The starting design is a helical minibinder of 94 residues, modelled against restriction endonuclease subunit S from Oscillatoriophycideae. All structures here are predictions, and every verdict on binding is computed from their interfaces rather than measured.

Target sequence: MSIPPKIQILINQLDRQLNEIEQQAAQGINLLRSLLSYFPENVILMQYFAYLNTILFFLETARRQIQTTIDTISDEDVPRELIQEAGEDLGMLQGKIIEEKIRLQRLIDFLGNNP

Starting binder sequence: DEDDEDDEEVEELIEELEEAIERGDDAEVYVDLAARLLEVVSYKQFKAVARVIAKALFSFEDLTARERRLFGQLGQLVVAKHAELQAEARARAA

The two are predicted to dock like this:
């Protein structure tokens, strides 16, 4: 039995969201590399650096959770209860990803408004 | 904890961290030395310590997930220490 279509849609949404966050966070890290080379004592910049690295660590954890879930439900003899639990787990993960995306967007907006 | 004794220790740890960076040591070595620096740094030396820590943090182009966690935690320590030192300096001036 392949992955149910509704779960596959959710997995695709999660992948897109994680990729968007990753691109924004990596761009922020590269900008901060330049800024901190000139202003290494600016603790606001260091706070952003710490946060962006925390986000990138979370992305790795989230991708590992998604892959583990895929592996769990990819067999042909998987009970329906496990498939439903996987959908619920991925839905909870999406909630966490949306929260992190909101926080990241606020950071990017702040950097653009307070150079 | 005399300021002069801590100043000498800070300068020695800065040199030790700069040497570790030149050797290309592991991220864990950088984090350990940076944490030790943050334990003893004074407000007047904070800029010099922040400079070498930033140099260490950006000496890597690719980080593992573990290294990103460590560097995130180190960045949080830098911010917290600055707030502590700033509050102490303000209290002394008041």
């Amino acid at each position: 039995m392949s992955i149910p279509p509704k779960i596959q849609i959710l997995i695709n949404q999660l992948d897109r969201q994680l990729n968007e966050i990753e691109q924004q966070a990596a761009q922020g890290i590269n900008l901060l590399r330049s800024l901190l080379s000139y202003f290494p004592e600016n603790v606001i910049l260091m706070q952003y650096f710490a946060y962006l690295n925390t986000i990138l660590f979370f992305l790795e954890t989230a991708r590992r959770q998604i892959q583990t879930t895929i592996d769990t439900i990819s067999d042909e003899d998987v009970p329906r209860e496990l498939i439903q639990e996987a959908g619920e787990d991925l839905g909870m993960l999406q909630g966490k990803i949306i929260e992190e995306k909101i926080r990241l967007q606020r950071l990017i907006d702040f950097l653009g408004n307070n150079p | 904890d005399e300021d002069d004794e801590d100043d000498e220790e800070v300068e020695e740890l800065i040199e030790e961290l700069e040497e570790a960076i030149e050797r290309g040591d592991d991220a864990e070595v950088y984090v350990d030395l940076a944490a030790r620096l943050l334990e003893v740094v004074s407000y007047k030396q904070f800029k010099a310590v922040a400079r070498v820590i930033a140099k260490a943090l950006f000496s890597f182009e690719d980080l593992t997930a573990r290294e990103r966690r460590l560097f995130g935690q180190l960045g949080q320590l830098v911010v917290a220490k600055h707030a502590e030192l700033q509050a102490e300096a303000r209290a002394r001036a008041a």

The binder lays its third and fourth helices across a mostly helical surface. In helix 3, binder K47, A50 and R51 meet the target's loop at P40 and E41, while binder F46 rests on target V43. Further along, binder L57 lies against target M46 and F49, and binder F58 reaches target L32, R33, L36 and F49.

Helix 4 runs back across the site. Binder A65, R68 and R69 cover target N53, L56, F57 and E60, and binder F71 touches target F49. Binder V78, V79 and H82 then gather around target V43, M46 and Q47. Each design below makes one substitution in the template, meaning the best design so far.

Q: With the starting design as the template, what does K47N in helix 3 do?

A: The design ranks far worse. Binder K47 lies against target E41, and with asparagine there the model cannot place the binder reliably. Lysine offers a long, positively charged side chain beside an acidic residue, so losing that reach or charge is a plausible cause. The template keeps K47.

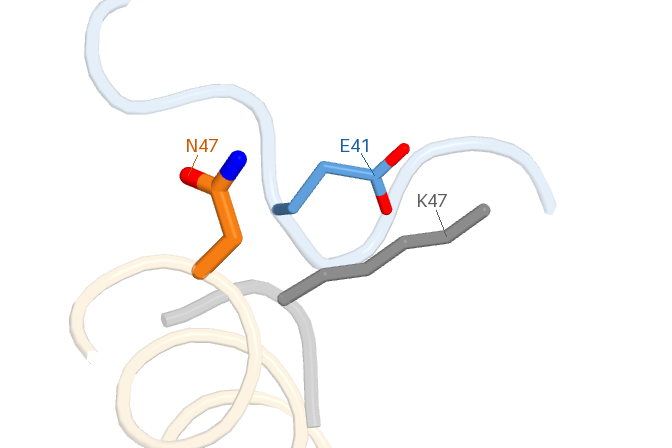
K47N beside target E41, with the old side chain in gray, the new one in orange and the target residue in blue. Here and below, any dashes link polar atoms that lie close in one sampled model; the text counts only contacts that most of the models share.

Q: How does A50K, one turn along the same helix, compare with the template?

A: Predicted affinity falls sharply. Binder A50 sits against target E41, whereas the lysine variant has no dependable docked arrangement. Lysine might seem a natural partner for glutamate, but a site close enough for alanine's methyl group to touch probably lacks room for it. Alanine stays.

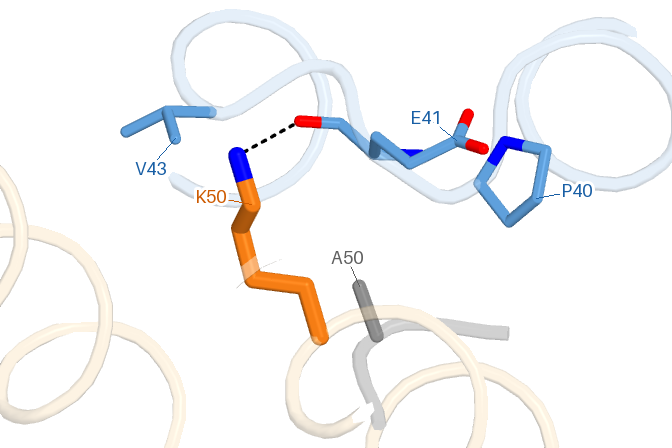
A50K with target P40, E41 and V43.

Q: What follows from F58L, toward the end of helix 3?

A: The modelled interface improves, and this design becomes the template. Leucine preserves the backbone hydrogen bond to target R33 and the contacts with R33 and L36, giving up target L32 and F49 while reaching S37.

Elsewhere, binder R51 gains contact with target E41, binder A54 meets target L36, and the backbone of binder F60 hydrogen-bonds to target R33, although binder F71 leaves target F49. A smaller side chain that is still hydrophobic may let the whole helix settle more comfortably.

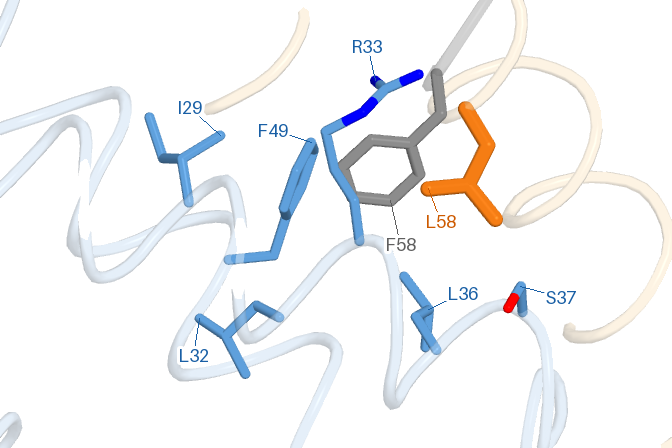
F58L among target I29, L32, R33, L36, S37 and F49.

Q: With L58 in place, how does V78A in helix 4 fare?

A: It is expected to hurt. Binder V78 rests on target M46, while alanine only grazes target M46 and V43. Binder I53 picks up a contact with M46, but apparently does not make up for valine's branched hydrocarbon surface. The template keeps valine.

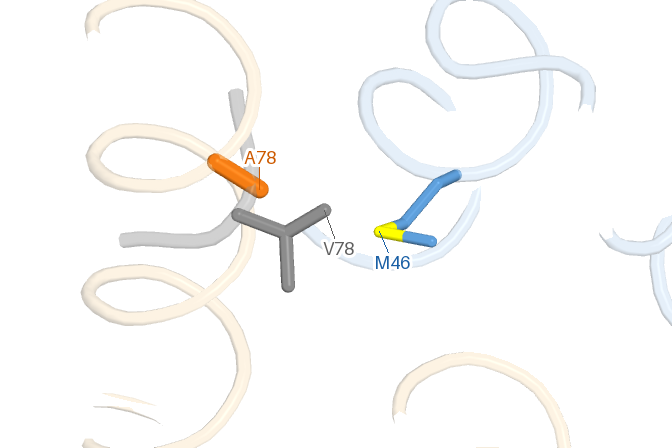
V78A next to target M46.

Q: What about V78S at the same position?

A: The design is much less likely to bind, by the model, and is set aside. In place of valine's fit against target M46, there is no trustworthy complex to inspect. Serine is both small and polar, so it probably adds the cost of burying a hydroxyl to the loss of bulk seen with alanine.

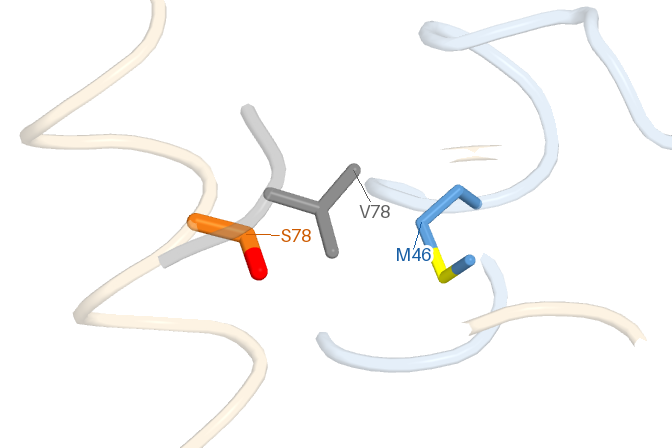
V78S next to target M46.

Q: Further along helix 4, what is the effect of H82M?

A: The design ranks worse, so histidine remains. Both side chains touch target V43, and binder V78 even gains a contact with that residue. The contacts alone do not account for the decline, though a flexible methionine may cover V43 less well than a flat ring.

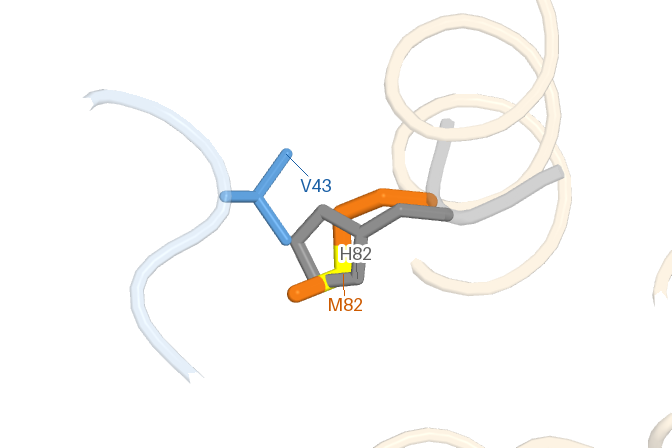
H82M alongside target V43.

Q: How does the model respond to A65P, near the start of helix 4?

A: Predicted affinity is about the same, and the template is unchanged. Alanine and proline both contact target F57 and E60. Proline often disrupts a helix, but it is usually tolerated in the first turn, which may explain why this compact residue is accepted.

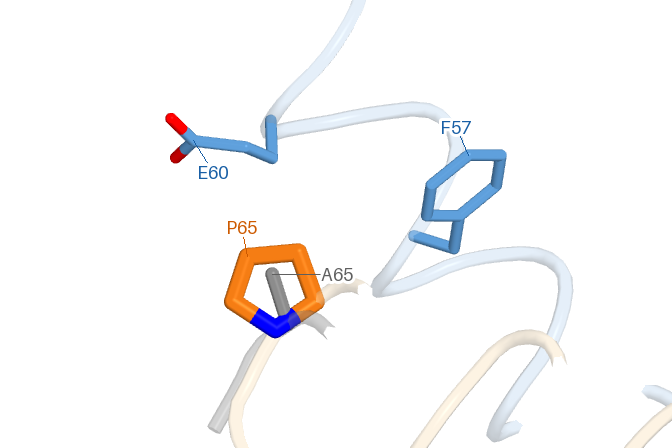
A65P with target F57 and E60.

Q: Returning to binder position 82, what does H82Y do?

A: It ranks about level with the template, which retains histidine. Tyrosine lies against target V43 just as histidine does. Taken with the methionine result, this suggests that an aromatic ring suits the position, without a need for histidine in particular.

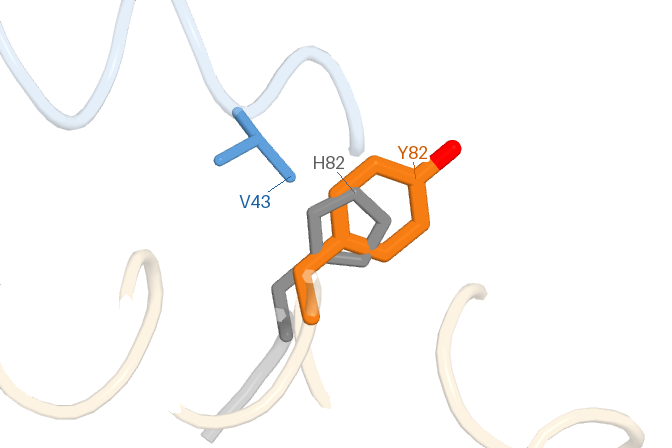
H82Y alongside target V43.

Q: Back in helix 3, how does K47L compare?

A: It is expected to hurt badly. Lysine's contact with target E41 gives way to a complex the model cannot settle on. Since polar asparagine and hydrophobic leucine both fare poorly, the likely requirement is something neither has, namely lysine's length or positive charge. K47 stays.

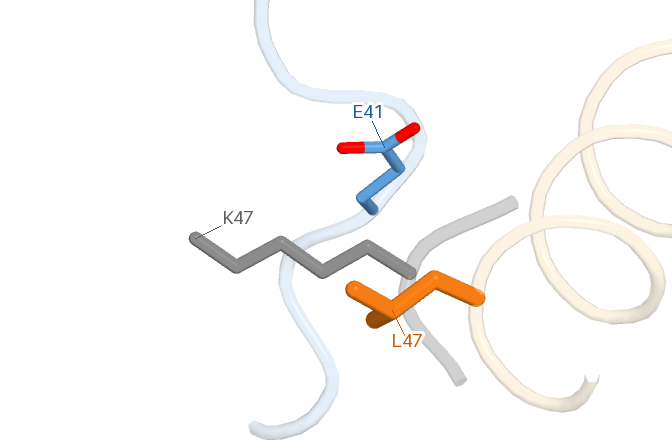
K47L beside target E41.

Q: What happens with L58Q, at the other end of that helix?

A: Predicted affinity drops steeply, and leucine is retained. Binder L58 nestles against target R33, L36 and S37, but the glutamine variant's placement is uncertain. Glutamine could in principle make the same backbone hydrogen bond to R33, so the trouble probably lies in putting a polar amide where leucine and phenylalanine supply hydrophobic surface.

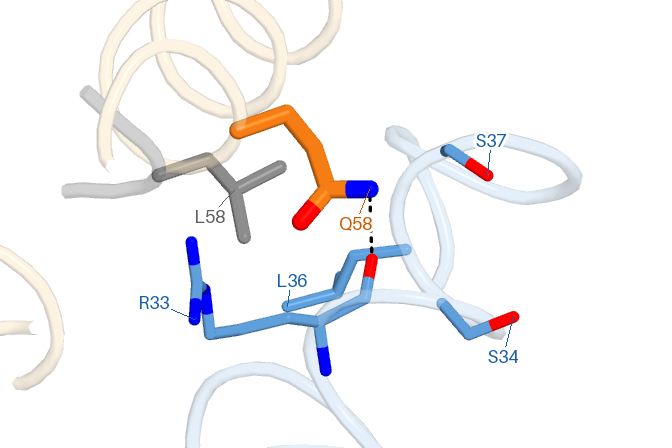
L58Q among target R33, S34, L36 and S37.

Q: In the loop between helices 3 and 4, what does E61Q change?

A: The ranking hardly moves. Glutamate and glutamine each only brush target R33, and binder R51 loses its contact with target E41 at no evident cost. In this template the charge at binder position 61 seems to contribute little. E61 is carried forward.

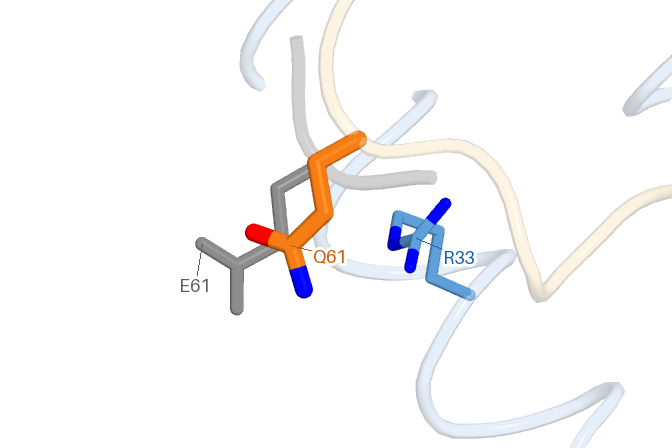
E61Q near target R33.

Q: How does A54T, within helix 3, turn out?

A: Predicted affinity rises, and T54 joins L58 in the template. Threonine keeps alanine's contacts with target L36 and P40 and adds a hydrogen bond to the backbone of P40. With a methyl group for packing and a hydroxyl for bonding, it appears well matched to this spot, enough to outweigh binder L57 losing touch with target M46.

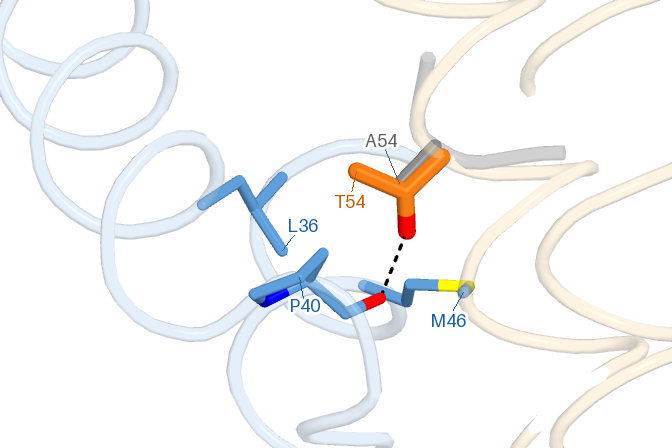
A54T with target L36, P40 and M46.

Q: What does the loop substitution F60L do to this template?

A: The design ranks better and becomes the new template. Binder position 60 hydrogen-bonds to target R33 through its backbone both before and after. The difference appears next door, where binder E61 now lies against R33 and forms a salt bridge with it. The benefit therefore looks indirect, with leucine perhaps letting the loop bring the opposite charges together.

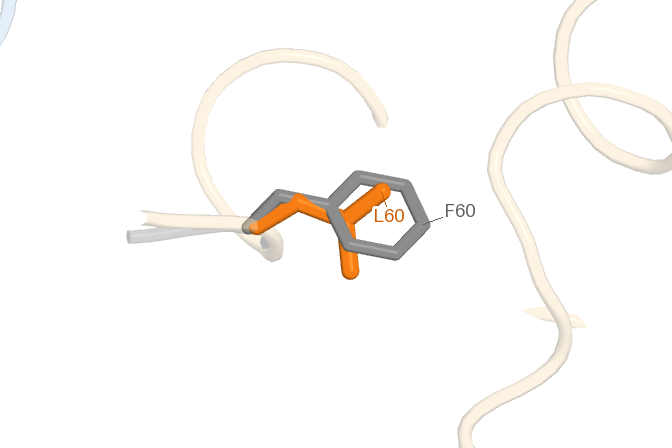
F60L, with no target residue near enough to be drawn.

Q: In helix 4, what is the result of G72Y?

A: The modelled interface deteriorates severely. Binder G72 makes only glancing contact with target A50, N53 and T54, while tyrosine presses on target Y51 and T54. Other contacts appear too: binder L58 with target F49, binder A65 with target F57, and a hydrogen bond from binder R68 to the backbone of target N53.

However, binder L58 loses target S37, binder L60 loses its backbone bond to target R33, and binder E61 no longer rests against R33. The large ring probably acts as a wedge that shifts the binder, so the added contacts come at the expense of the overall fit. Glycine stays.

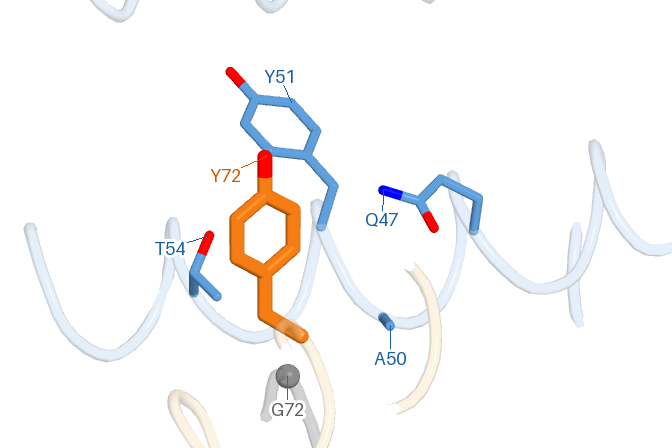
G72Y among target Q47, A50, Y51 and T54.

Q: One turn earlier in helix 4, how does R68N fare?

A: The design is about as likely to bind, by the model, and the template keeps arginine. Binder R68 hydrogen-bonds to target N53 and lies along N53 and L56. Asparagine loses the bond but still touches both and adds target F57. Either these changes offset each other or the bond is worth little.

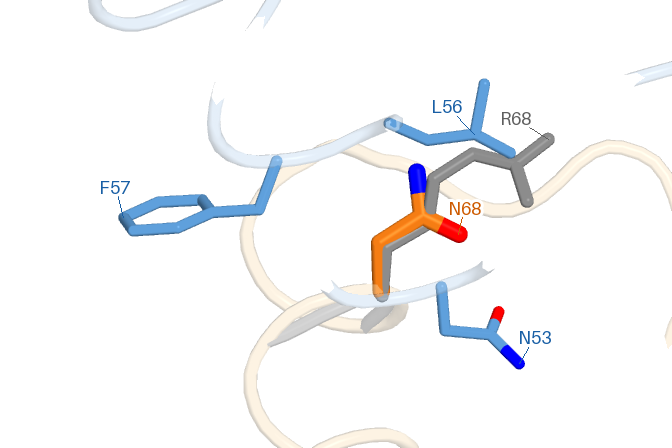
R68N with target N53, L56 and F57.

Q: What does the model make of A65Q?

A: Predicted affinity falls, so alanine remains. Both residues contact target E60, leaving no clear explanation in the contacts. Given that proline is tolerated here, the position may prefer a compact side chain to a long, flexible, polar one.

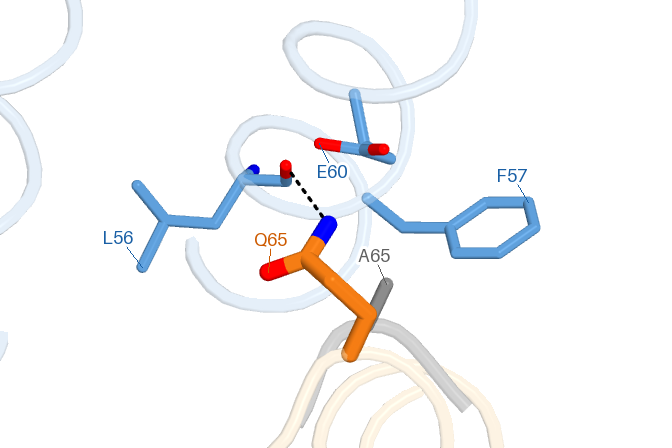
A65Q with target L56, F57 and E60.

Q: Where does H82A stand against the template?

A: It ranks worse and is not adopted. Alanine still touches target V43, and binder V78 gains contact there, while binder E61 stops resting on target R33. With alanine and methionine both behind histidine and tyrosine level with it, a ring seems to provide something that simply reaching V43 does not.

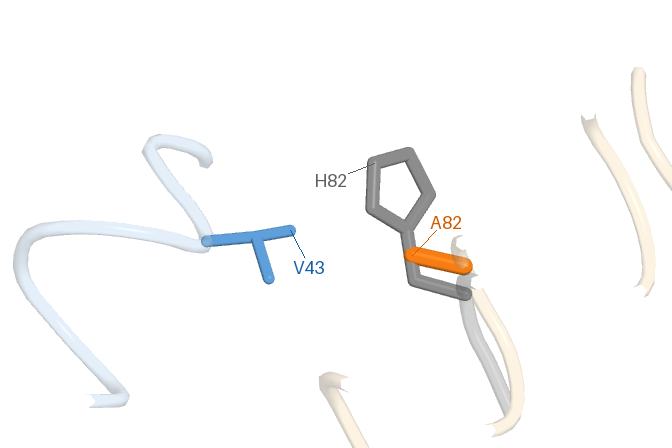
H82A alongside target V43.

Q: In the binder's helix 3, what follows from T54D?

A: The design is far less likely to bind, by the model. Aspartate contacts target L36 and P40 as threonine does, and also M46, but the hydrogen bond to the P40 backbone disappears and binder L58 loses target S37.

Alanine lacks that bond too, so its absence is probably only part of the story. A charged carboxylate cannot donate to a backbone carbonyl and is costly to bury among hydrophobic residues. Threonine is kept.

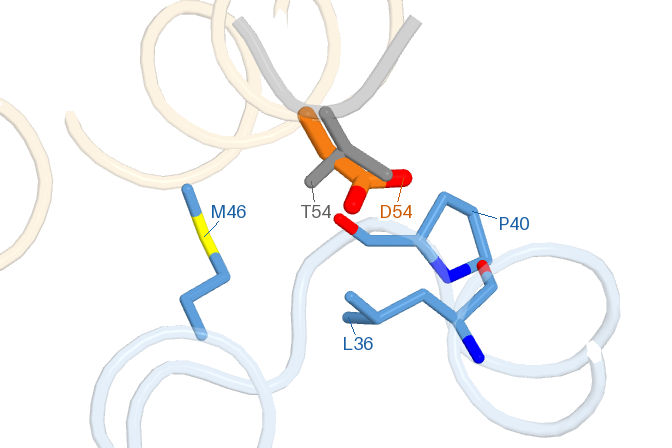
T54D with target L36, P40 and M46.

Q: How does R69F in helix 4 compare?

A: The modelled interface is about as good as before, and the template stands. Arginine and phenylalanine each lie against target F57. Both can present a flat surface to an aromatic ring, which may be why the positive charge seems dispensable.

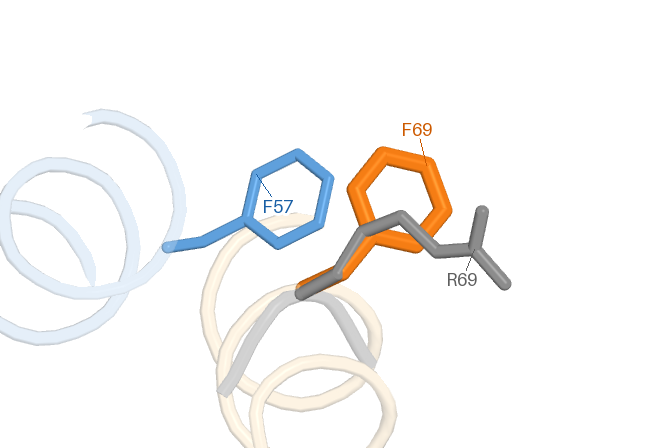
R69F next to target F57.

The best design overall carries F58L, A54T and F60L. It ranks far better than the starting design, and its interface is predicted with confidence.

Final binder sequence: DEDDEDDEEVEELIEELEEAIERGDDAEVYVDLAARLLEVVSYKQFKAVARVITKALLSLEDLTARERRLFGQLGQLVVAKHAELQAEARARAA

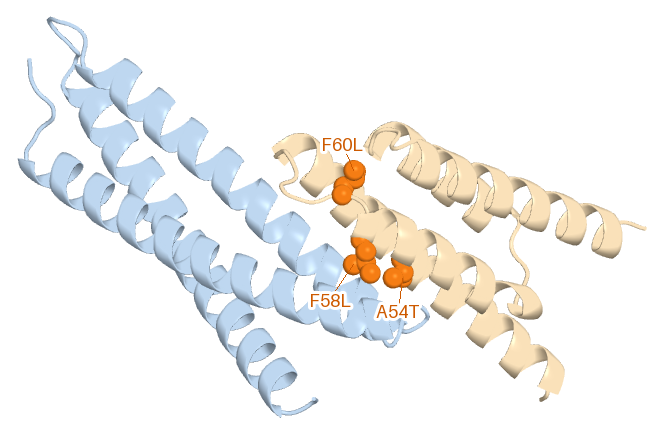
The whole final complex, with the target in pale blue, the binder in pale orange and the side chains that differ from the start as orange spheres.

Against this target, the predictions favor a closely fitted helix 3. That means lysine at binder position 47 beside target E41, which also forms a salt bridge with binder R51 in the final model, and a small residue at binder position 50. Threonine suits binder position 54, where it can bond to the backbone of target P40, and leucine suits position 58, against target R33, L36 and S37. In the binder's loop, leucine is preferred at 60, with its backbone and the neighbouring E61 both engaging target R33.

On helix 4, the predictions favor valine's hydrophobic bulk at binder position 78 against target M46, an aromatic ring at 82 against target V43, and a compact residue at 65. Binder positions 68 and 69 each accept the one alternative tried. The largest predicted penalties, and so the changes to avoid, are bulky side chains at binder positions 50 and 72, polar ones at 58 and 78, a negative charge at 54, and a shorter, neutral residue in place of K47.